The binder covers a surface of a thioesterase from an Oceanospirillaceae bacterium where helices bearing both charged and hydrophobic side chains lie beside largely hydrophobic strands.

Target sequence: MISLEQLKKDYVDVIPVVVKWGEMDAFQHVNNTVYIRYIEDGRLGIFERLGMAEDLRATNKGPIFASITCDYLAPVTYPDTVWVASNIQQTSDKKITLEQVIYSEKLGKLAAKATSLCIYYDYQALRSCEITKNISQALDELNS

Starting minibinder, 65 residues: MLTREEIRELFDKHSARESYRIVLERAGLSDETIDDLLSKIDPNISAAALEGFASMVYFVIEESQ

A model of the two together, with the target as the first chain:
């Protein structure tokens, strides 16, 4: 059984998200579409930590999202705090892969696992591009 | 300018792929560019994930202008 302490050791970024009453569906657990939104919160948080928004503003280059897969492992219910834990790697000149999990404080275990693929994109030229040197360096430093 | 709530409302009213197109057309993208972006996305993507993808592209373009 994984603990929150072990989660923080295994993942480079870990953030809390408070589960809201309005996120539950008629079956009295958090709707699966909301799990995707928790995953997005974690992704945006790690992008902010890497300075992606500032780099995008300077270069017009940043990620577009090509895919996400999500395995739903356990139902989340209000009240709860979930922790979105993220690992992120540059996997080619143009590609970034995220591996993320959702940990439920109340359940004491993983509620979901997700893998996301991002492709770097030039928002001015409107075509794919190489990851910028600043972001490649930030990724190397985060994973060193 | 669309808000995140207005984008969500579009995804509630229309199919996911139609909503993606509507959002990106509002950012000024051509149908050819939108088709190219969609070609890079997993065709089995969920509506919720596609909403997030559309929002990211929209707000990046709007912030760059």
């Amino acid at each position: 059984m994984i603990s929150l302490e072990q989660l923080k050791k295994d993942y480079v970024d870990v953030i809390p998200v408070v589960v809201k009453w309005g996120e539950m569906d008629a079956f009295q657990h958090v709707n699966n579409t909301v799990y995707i939104r928790y995953i997005e919160d974690g992704r945006l948080g790690i992008f902010e930590r890497l300075g992606m928004a500032e780099d995008l503003r300077a270069t017009n280059k940043g990620p577009i999202f090509a895919s996400i897969t999500c395995d739903y492992l356990a139902p989340v219910t209000y009240p709860d705090t979930v922790w979105v834990a993220s690992n992120i790697q540059q996997t080619s000149d143009k590609k970034i892969t995220l591996e993320q999990v959702i940990y439920s404080e109340k359940l004491g275990k993983l509620a979901a696992k997700a893998t996301s693929l991002c492709i770097y994109y030039d928002y001015q030229a409107l075509r794919s591009c190489e990851i910028t040197k600043n972001i490649s360096q930030a990724l190397d430093e985060l994973n060193s | 300018m669309l808000t995140r709530e207005e984008i969500r409302e579009l995804f509630d009213k229309h199919s996911a792929r139609e909503s993606y197109r509507i959002v990106l057309e509002r950012a000024g993208l051509s149908d050819e560019t939108i088709d190219d972006l969609l070609s890079k996305i997993d065709p089995n993507i969920s509506a919720a994930a596609l909403e997030g993808f559309a929002s990211m592209v929209y707000f990046v373009i709007e912030e760059s202008q």

All structures and outcomes here are computed predictions, and none has been checked by experiment. Each variant is built on the current lead, the best design so far. Residues belong to the binder unless marked as the target's.

## Variant 1

The F53Y+I61T variant is predicted to bind less avidly than the starting design. Originally, Phe53 rests against target Phe65 and Ser67, while Ile61 grazes target Tyr123. Both mutations add hydroxyls, which may be costly to bury, but the variant cannot be placed reliably on the target.

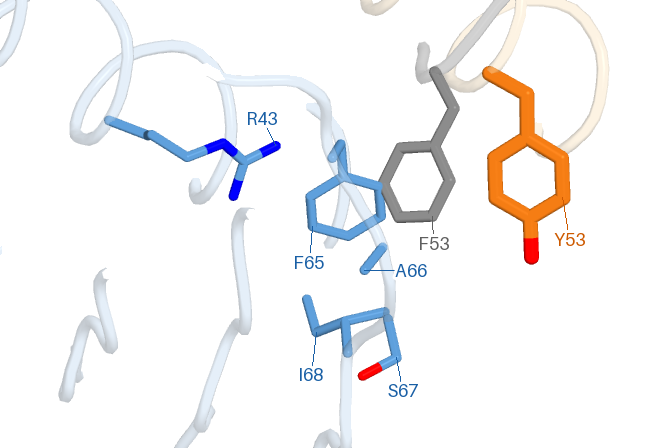
F53Y, with the old side chain gray, the new one orange, and target residues including Phe65 and Ser67 blue. Only one of the repeated predictions is pictured each time, with dashes for its possible hydrogen bonds; the text goes by what most predictions agree on, which may be fewer bonds.

## Variant 2

With R8I+L29F+F53A+E63K built in, the binder is predicted to be a looser partner. Arg8 lies uncomfortably near target Arg37, and isoleucine would remove that repulsion. However, alanine deletes the ring that meets target Phe65. With no dependable new structure, that loss is only one possible cause.

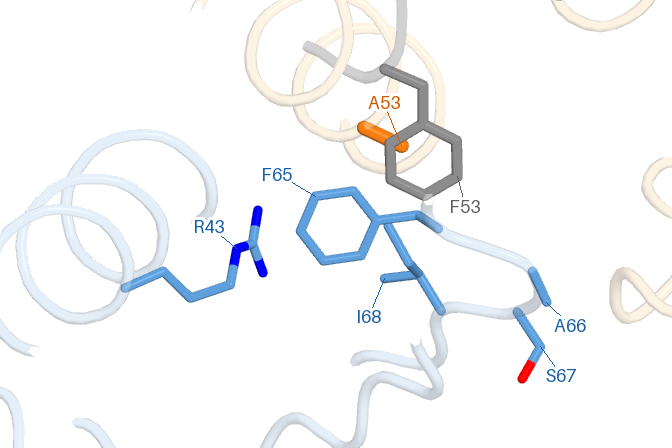
F53A beside target Phe65, Ala66 and Ser67.

## Variant 3

For E51Y+I61G, computed binding shows a loss relative to the current lead. The new contacts are uncertain, but tyrosine cannot keep Glu51's salt bridge to target Arg37, and flexible glycine may destabilize the binder's fourth helix.

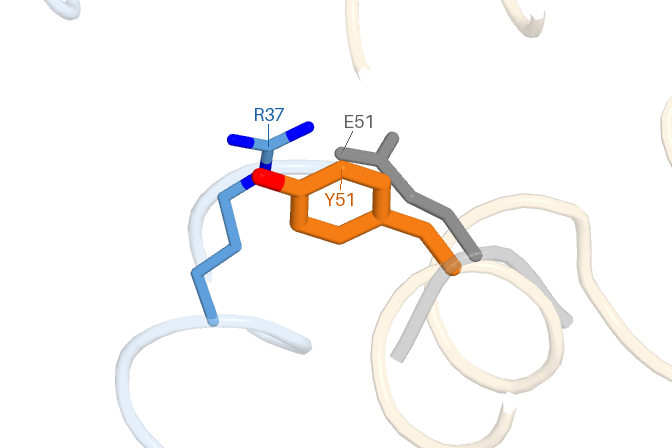
E51Y, overlaid on the earlier pose, near target Arg37.

## Variant 4

The I45M+A49H form is predicted to perform worse than the current lead. Loop residue Ile45 touches target Ser67, and Ala49 just reaches target Ile36, Glu40 and Ile68. Histidine might crowd that spot, though no clear binding arrangement emerges to confirm it.

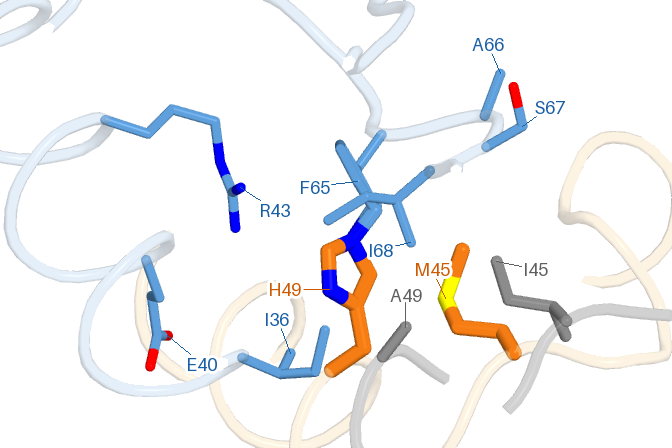
A49H and I45M near target Ile36, Ser67 and Ile68.

## Variant 5

The Y20F+A49E variant is expected to bind less avidly than the current lead. Tyr20, in the second helix, has no consistent target contact, and Ala49 has only marginal ones. The variant's placement is unresolved, and the contacts do not explain the loss.

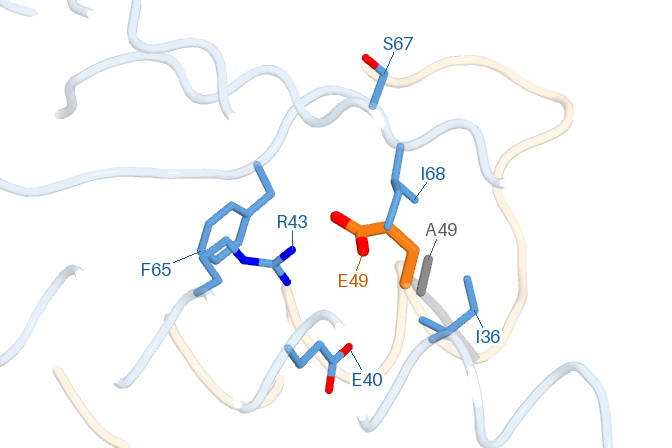
A49E, overlaid on the earlier pose, near target Ile36 and Ile68.

## Variant 6

Introducing F53V+M56E is predicted to give the target a looser partner. Phe53 and Met56 both lean on target Phe65. Shrinking one while charging the other may weaken this hydrophobic cluster, although the new geometry is uncertain.

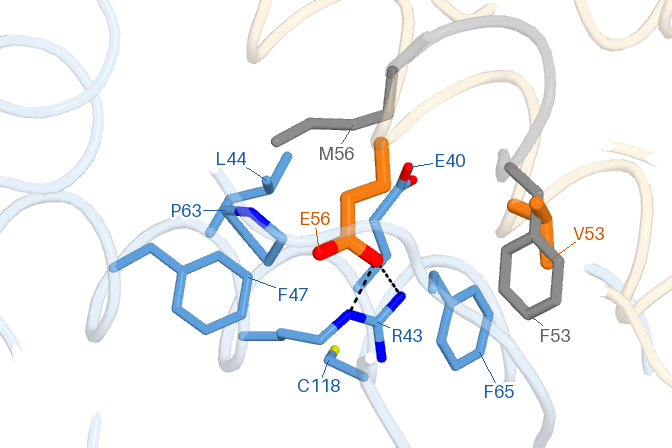
M56E and F53V near target Arg43 and Phe65.

## Variant 7

For R8Y+A49E+M56D+V60L, computed binding shows a large gain, and this becomes the current lead. Tyr8 keeps Arg8's contact with target Arg37 without the repelling charge. Glu49 settles against target Ile36 and Ile68, which alanine scarcely reaches. Asp56 retains methionine's contact with target Phe65 and adds a salt bridge to target Arg43. Leu60 trades valine's contacts with target Leu56 and Tyr123 for a hydrophobic pocket of target Phe47, Met52, Ala53 and Pro63.

Elsewhere, Arg4 gains a salt bridge to target Asp41, while Ile45 leaves target Ser67. Better charge matching and pocket filling plausibly contribute, but no mutation is isolated. Notice that A49E also appears in the losing fifth variant: a combination's outcome is no verdict on each member.

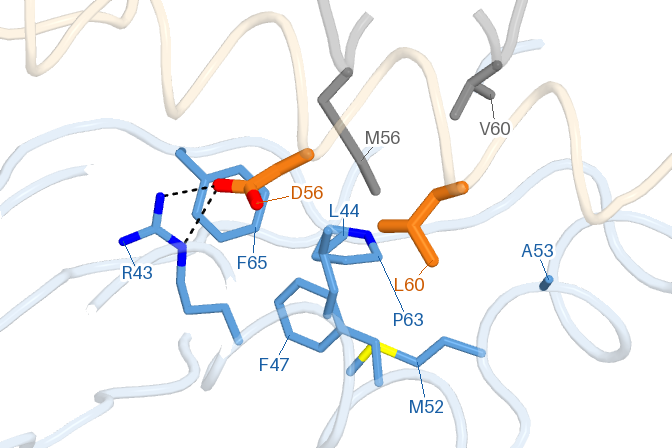
M56D and V60L with target Arg43, Phe47, Met52 and Pro63.

## Variant 8

The R4H+D36Y+A48S+L60I form is predicted to perform far worse than the current lead. It puts at risk Arg4's salt bridges to target Glu40 and Asp41, Asp36's hydrogen bond to target Tyr121, Ala48's fit against target Thr33 and Ile36, and Leu60's pocket. No trustworthy structure shows which matters most.

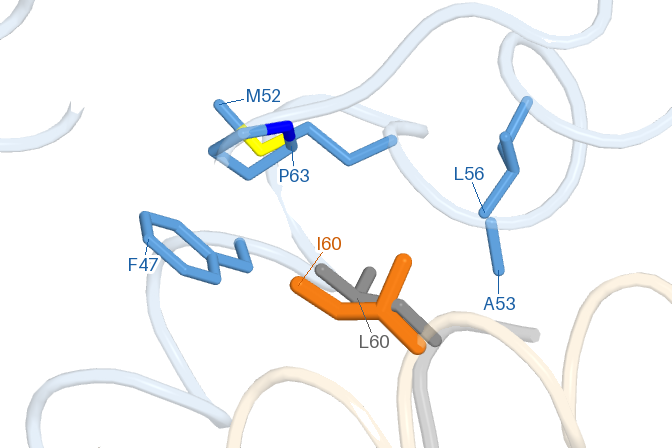
L60I among target Phe47, Met52 and Pro63.

## Variant 9

The S55L+V57L variant is predicted to bind about as well as the current lead, and is not kept. Leu55, like serine, only brushes target Glu40, adding a faint touch on target Leu44. Leu57 meets target Phe65 as valine does, so the extra bulk seems to buy little.

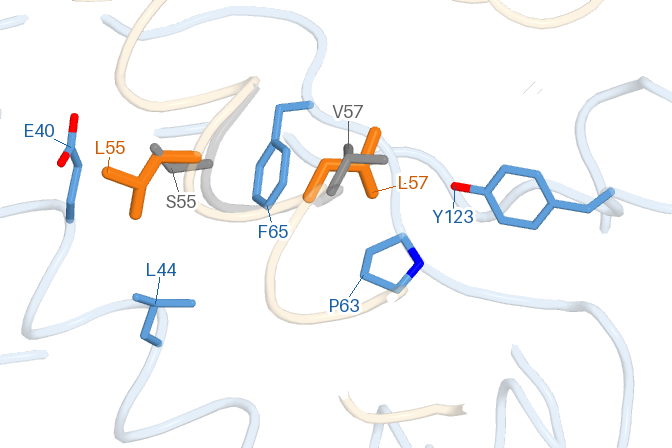
V57L and S55L near target Glu40, Leu44 and Phe65.

## Variant 10

With D42P+V57I built in, the binder is expected to be a far looser partner. Asp42 shares a backbone hydrogen bond with target Ala66, whereas Pro42 hardly reaches it. Proline lacks an amide hydrogen and constrains the loop, either of which could explain this. Ile57 also loses valine's contact with target Phe65, so blame may be shared.

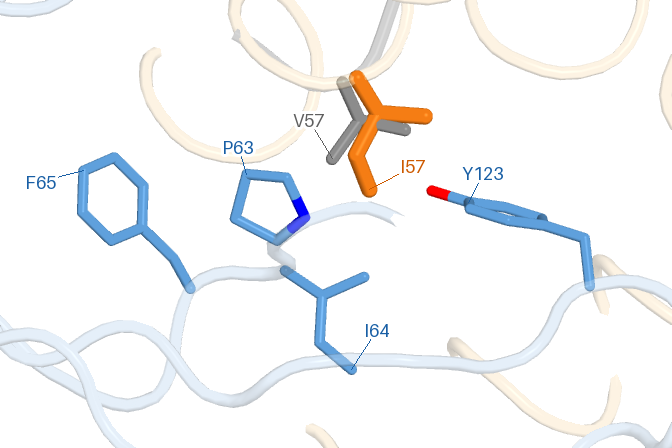
V57I near target Ile64, Phe65 and Tyr123.

## Variant 11

For L37E+E51S, computed binding falls far below that of the current lead. Leu37 nestles against target Ile64 and Tyr121, probably a poor home for a charge, and serine cannot replace Glu51's salt bridge to target Arg37. Where the variant sits is unclear.

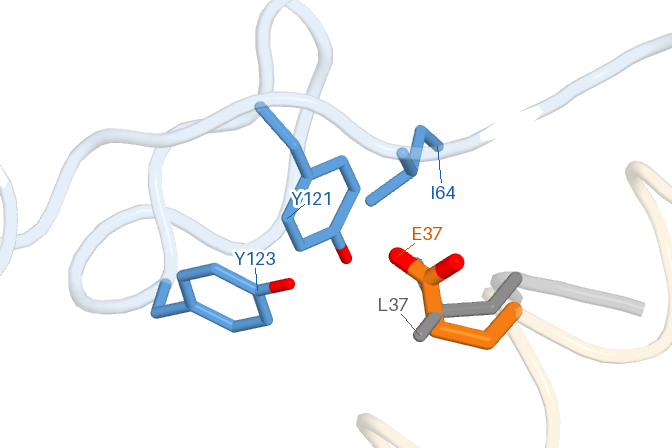
L37E, overlaid on the earlier pose, near target Ile64 and Tyr121.

## Variant 12

The E32I+I41V+F59L+L60I form is predicted to perform far worse than the current lead. In the lead, Glu32 touches target Leu126 and Phe59 covers target Leu44; the new contacts are unknown. This second loss involving L60I suggests, without proving, that branching near the backbone suits that pocket poorly.

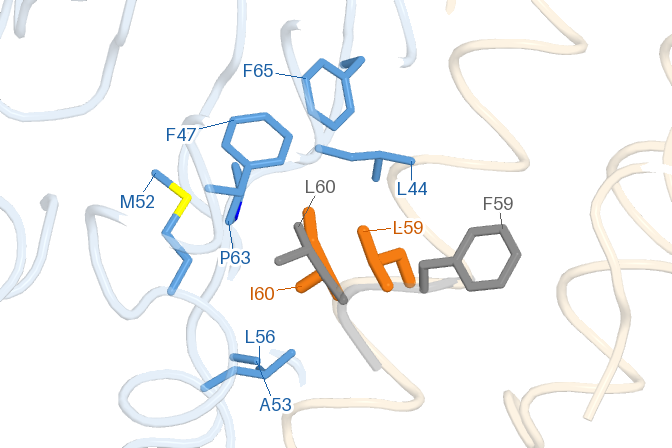
L60I and F59L, overlaid on the earlier pose, near target Leu44, Phe47 and Met52.

## Variant 13

The D36F+F53E variant is expected to bind far less avidly than the current lead. Phenylalanine cannot make Asp36's hydrogen bond to target Tyr121, and glutamate puts a charge where Phe53 lies along the target strand from Phe65 to Ile68. Either could hurt, but no reliable complex distinguishes them.

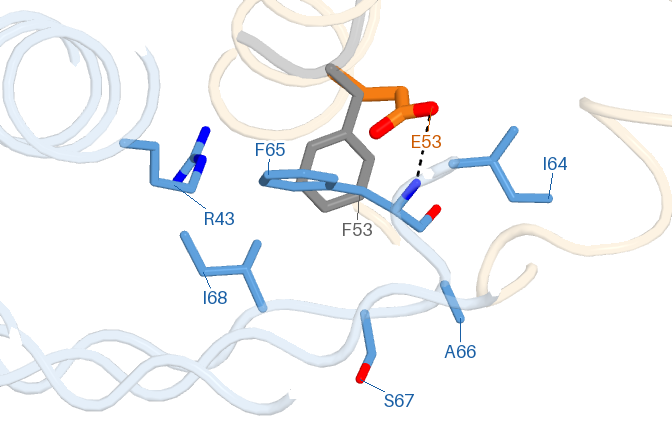
F53E beside target Phe65, Ala66, Ser67 and Ile68.

## Variant 14

Introducing E63Y+S64L is predicted to make a much looser partner. Glu63 only skims target Ala53, while little Ser64 tucks against target Ala53, Leu56 and Arg57. Larger side chains may not fit at this helix end, though their positions remain undetermined.

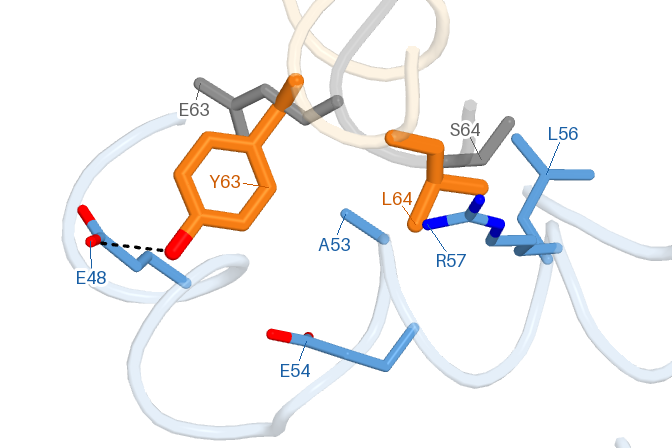
S64L and E63Y near target Ala53, Leu56 and Arg57.

## Variant 15

For D36S+K40L, computed binding shows a gain, and both mutations join the current lead. Ser36 preserves aspartate's hydrogen bond to target Tyr121 and adds one to the backbone of target Leu126. Leu40 keeps lysine's contact with target Ile64 and also reaches target Tyr121, while Val57 shifts from target Phe65 to target Ile64. A small polar group beside a hydrophobic one appears to suit these strands.

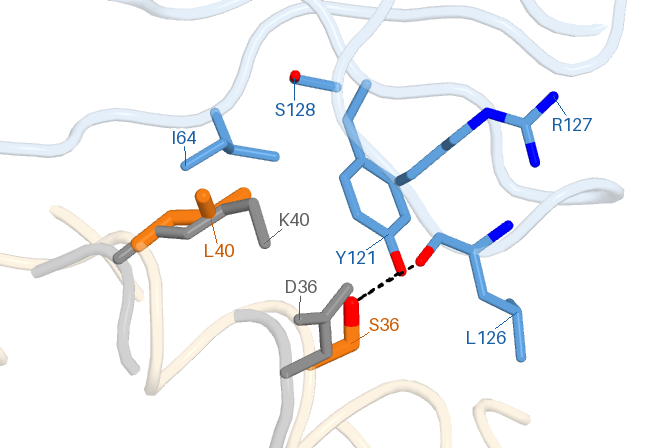
D36S and K40L with target Ile64, Tyr121 and Leu126.

## Variant 16

The Y8F+L37M+E51S+E63D form is predicted to perform on a par with the current lead, which stays. Phe8 still lies against target Arg37, and Met37 adds target Tyr123 to leucine's contacts. Ser51 gives up the salt bridge to target Arg37, so that bridge is either dispensable or compensated here. This points toward L37E as the likelier problem in variant 11.

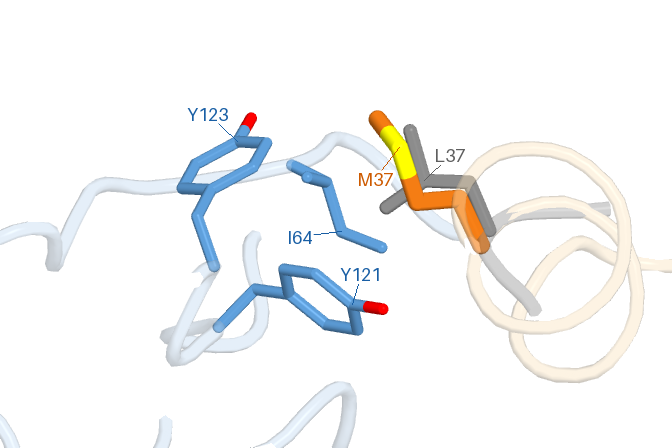
L37M beside target Ile64, Tyr121 and Tyr123.

## Variant 17

The R4K+S55I variant is predicted to bind more avidly than the current lead, and replaces it. Lys4 maintains arginine's salt bridges to target Glu40 and Asp41. Ile55 presses against target Glu40, which serine only brushes; even a charged side chain offers carbon atoms to rest on. The added packing may outweigh a new close approach of Asp56 to that same acid, though neither mutation is tested alone.

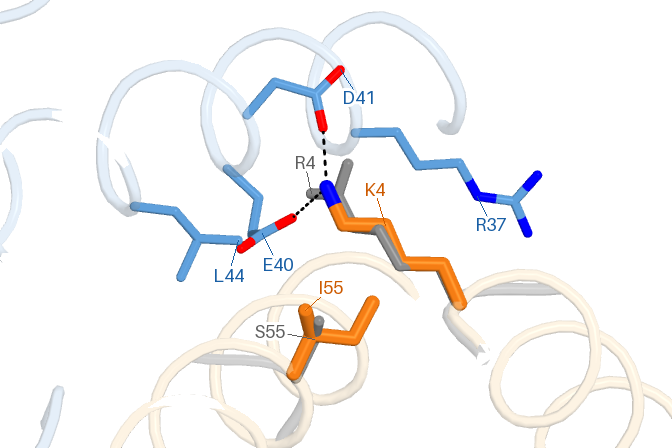
R4K and S55I near target Glu40 and Asp41.

## Variant 18

With K4Y+L40W+E51Y+F59Y built in, the binder is expected to be a far looser partner. Tyrosines remove the charges behind the salt bridges of Lys4 and Glu51, and tryptophan may overfill Leu40's place against target Ile64 and Tyr121. No credible structure is available to test either idea.

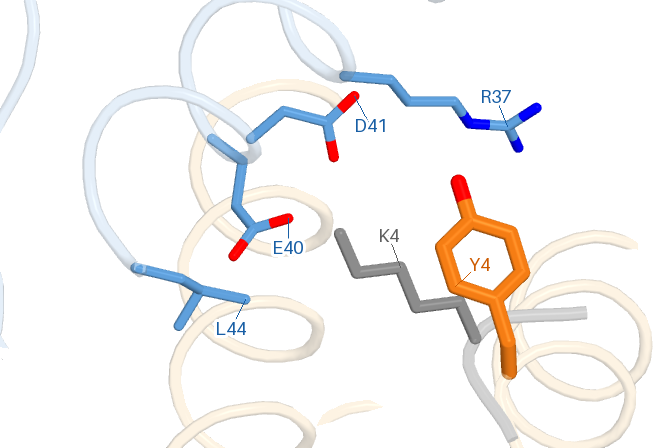
K4Y, overlaid on the earlier pose, near target Glu40 and Asp41.

## Variant 19

For F53Y+L60M, computed binding shows a large loss relative to the current lead. Tyr53 gains hydrogen bonds to the backbone of target Phe65 and Ala66 but loses contact with target Ser67 and Ile68. Met60 gains target Phe47 while leaving target Ala53 and Leu56. Asp42's backbone bond to target Ala66 also disappears, as does Lys4's bridge to target Glu40. The new hydrogen bonds may come at the cost of better interactions.

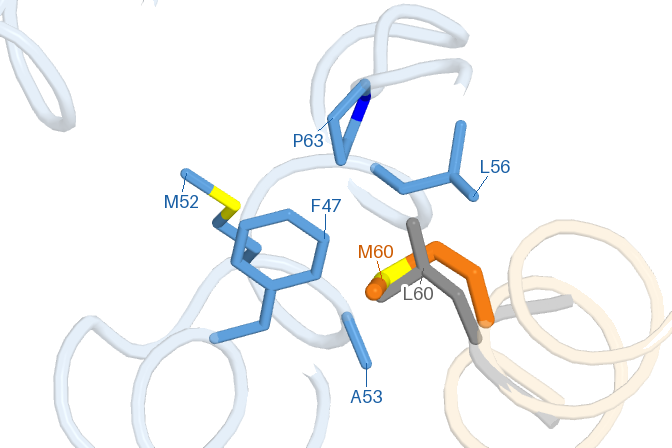
L60M among target Phe47, Met52, Leu56 and Pro63.

## What this target wants

The best design is variant 17, which carries R4K+R8Y+D36S+K40L+A49E+S55I+M56D+V60L. It is predicted to bind far better than the start, with a confidently modelled interface.

Final sequence: MLTKEEIYELFDKHSARESYRIVLERAGLSDETIDSLLSLIDPNISAAELEGFAIDVYFLIEESQ

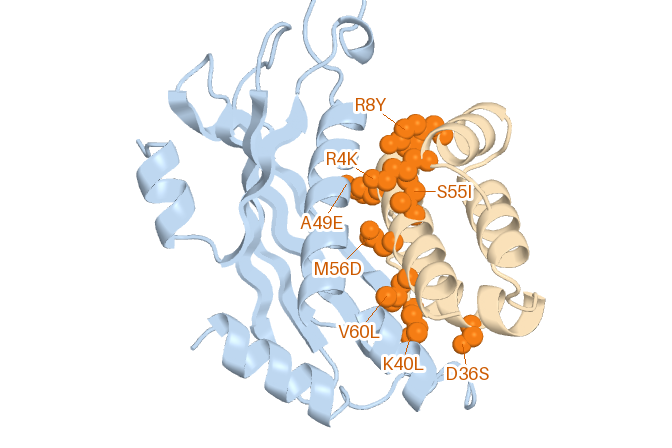
The final complex, with the target pale blue, the binder pale orange and side chains changed from the start as orange spheres.

Along the target's strands, the predictions favor hydrophobic cover: Phe53 over target Phe65 through Ile68, and Leu37 and Leu40 against target Ile64 and Tyr121, with methionine apparently tolerated at binder position 37. Leu60 fills the pocket around target Met52 and Pro63. Hydrogen bonds flank this packing, from small, polar Ser36 to target Tyr121 and Leu126, and from Asp42's backbone to target Ala66.

Along the target's helices, they favor a positive residue at binder position 4 for target Glu40 and Asp41, aspartate at 56 for target Arg43, an uncharged aromatic at 8 against target Arg37, and isoleucine at 55 against target Glu40.

They disfavor designs that replace Phe53 or Leu60, put a charge at binder position 37 or proline at 42, or add bulk at 63 and 64. Because every variant combines mutations, each of these preferences remains an inference.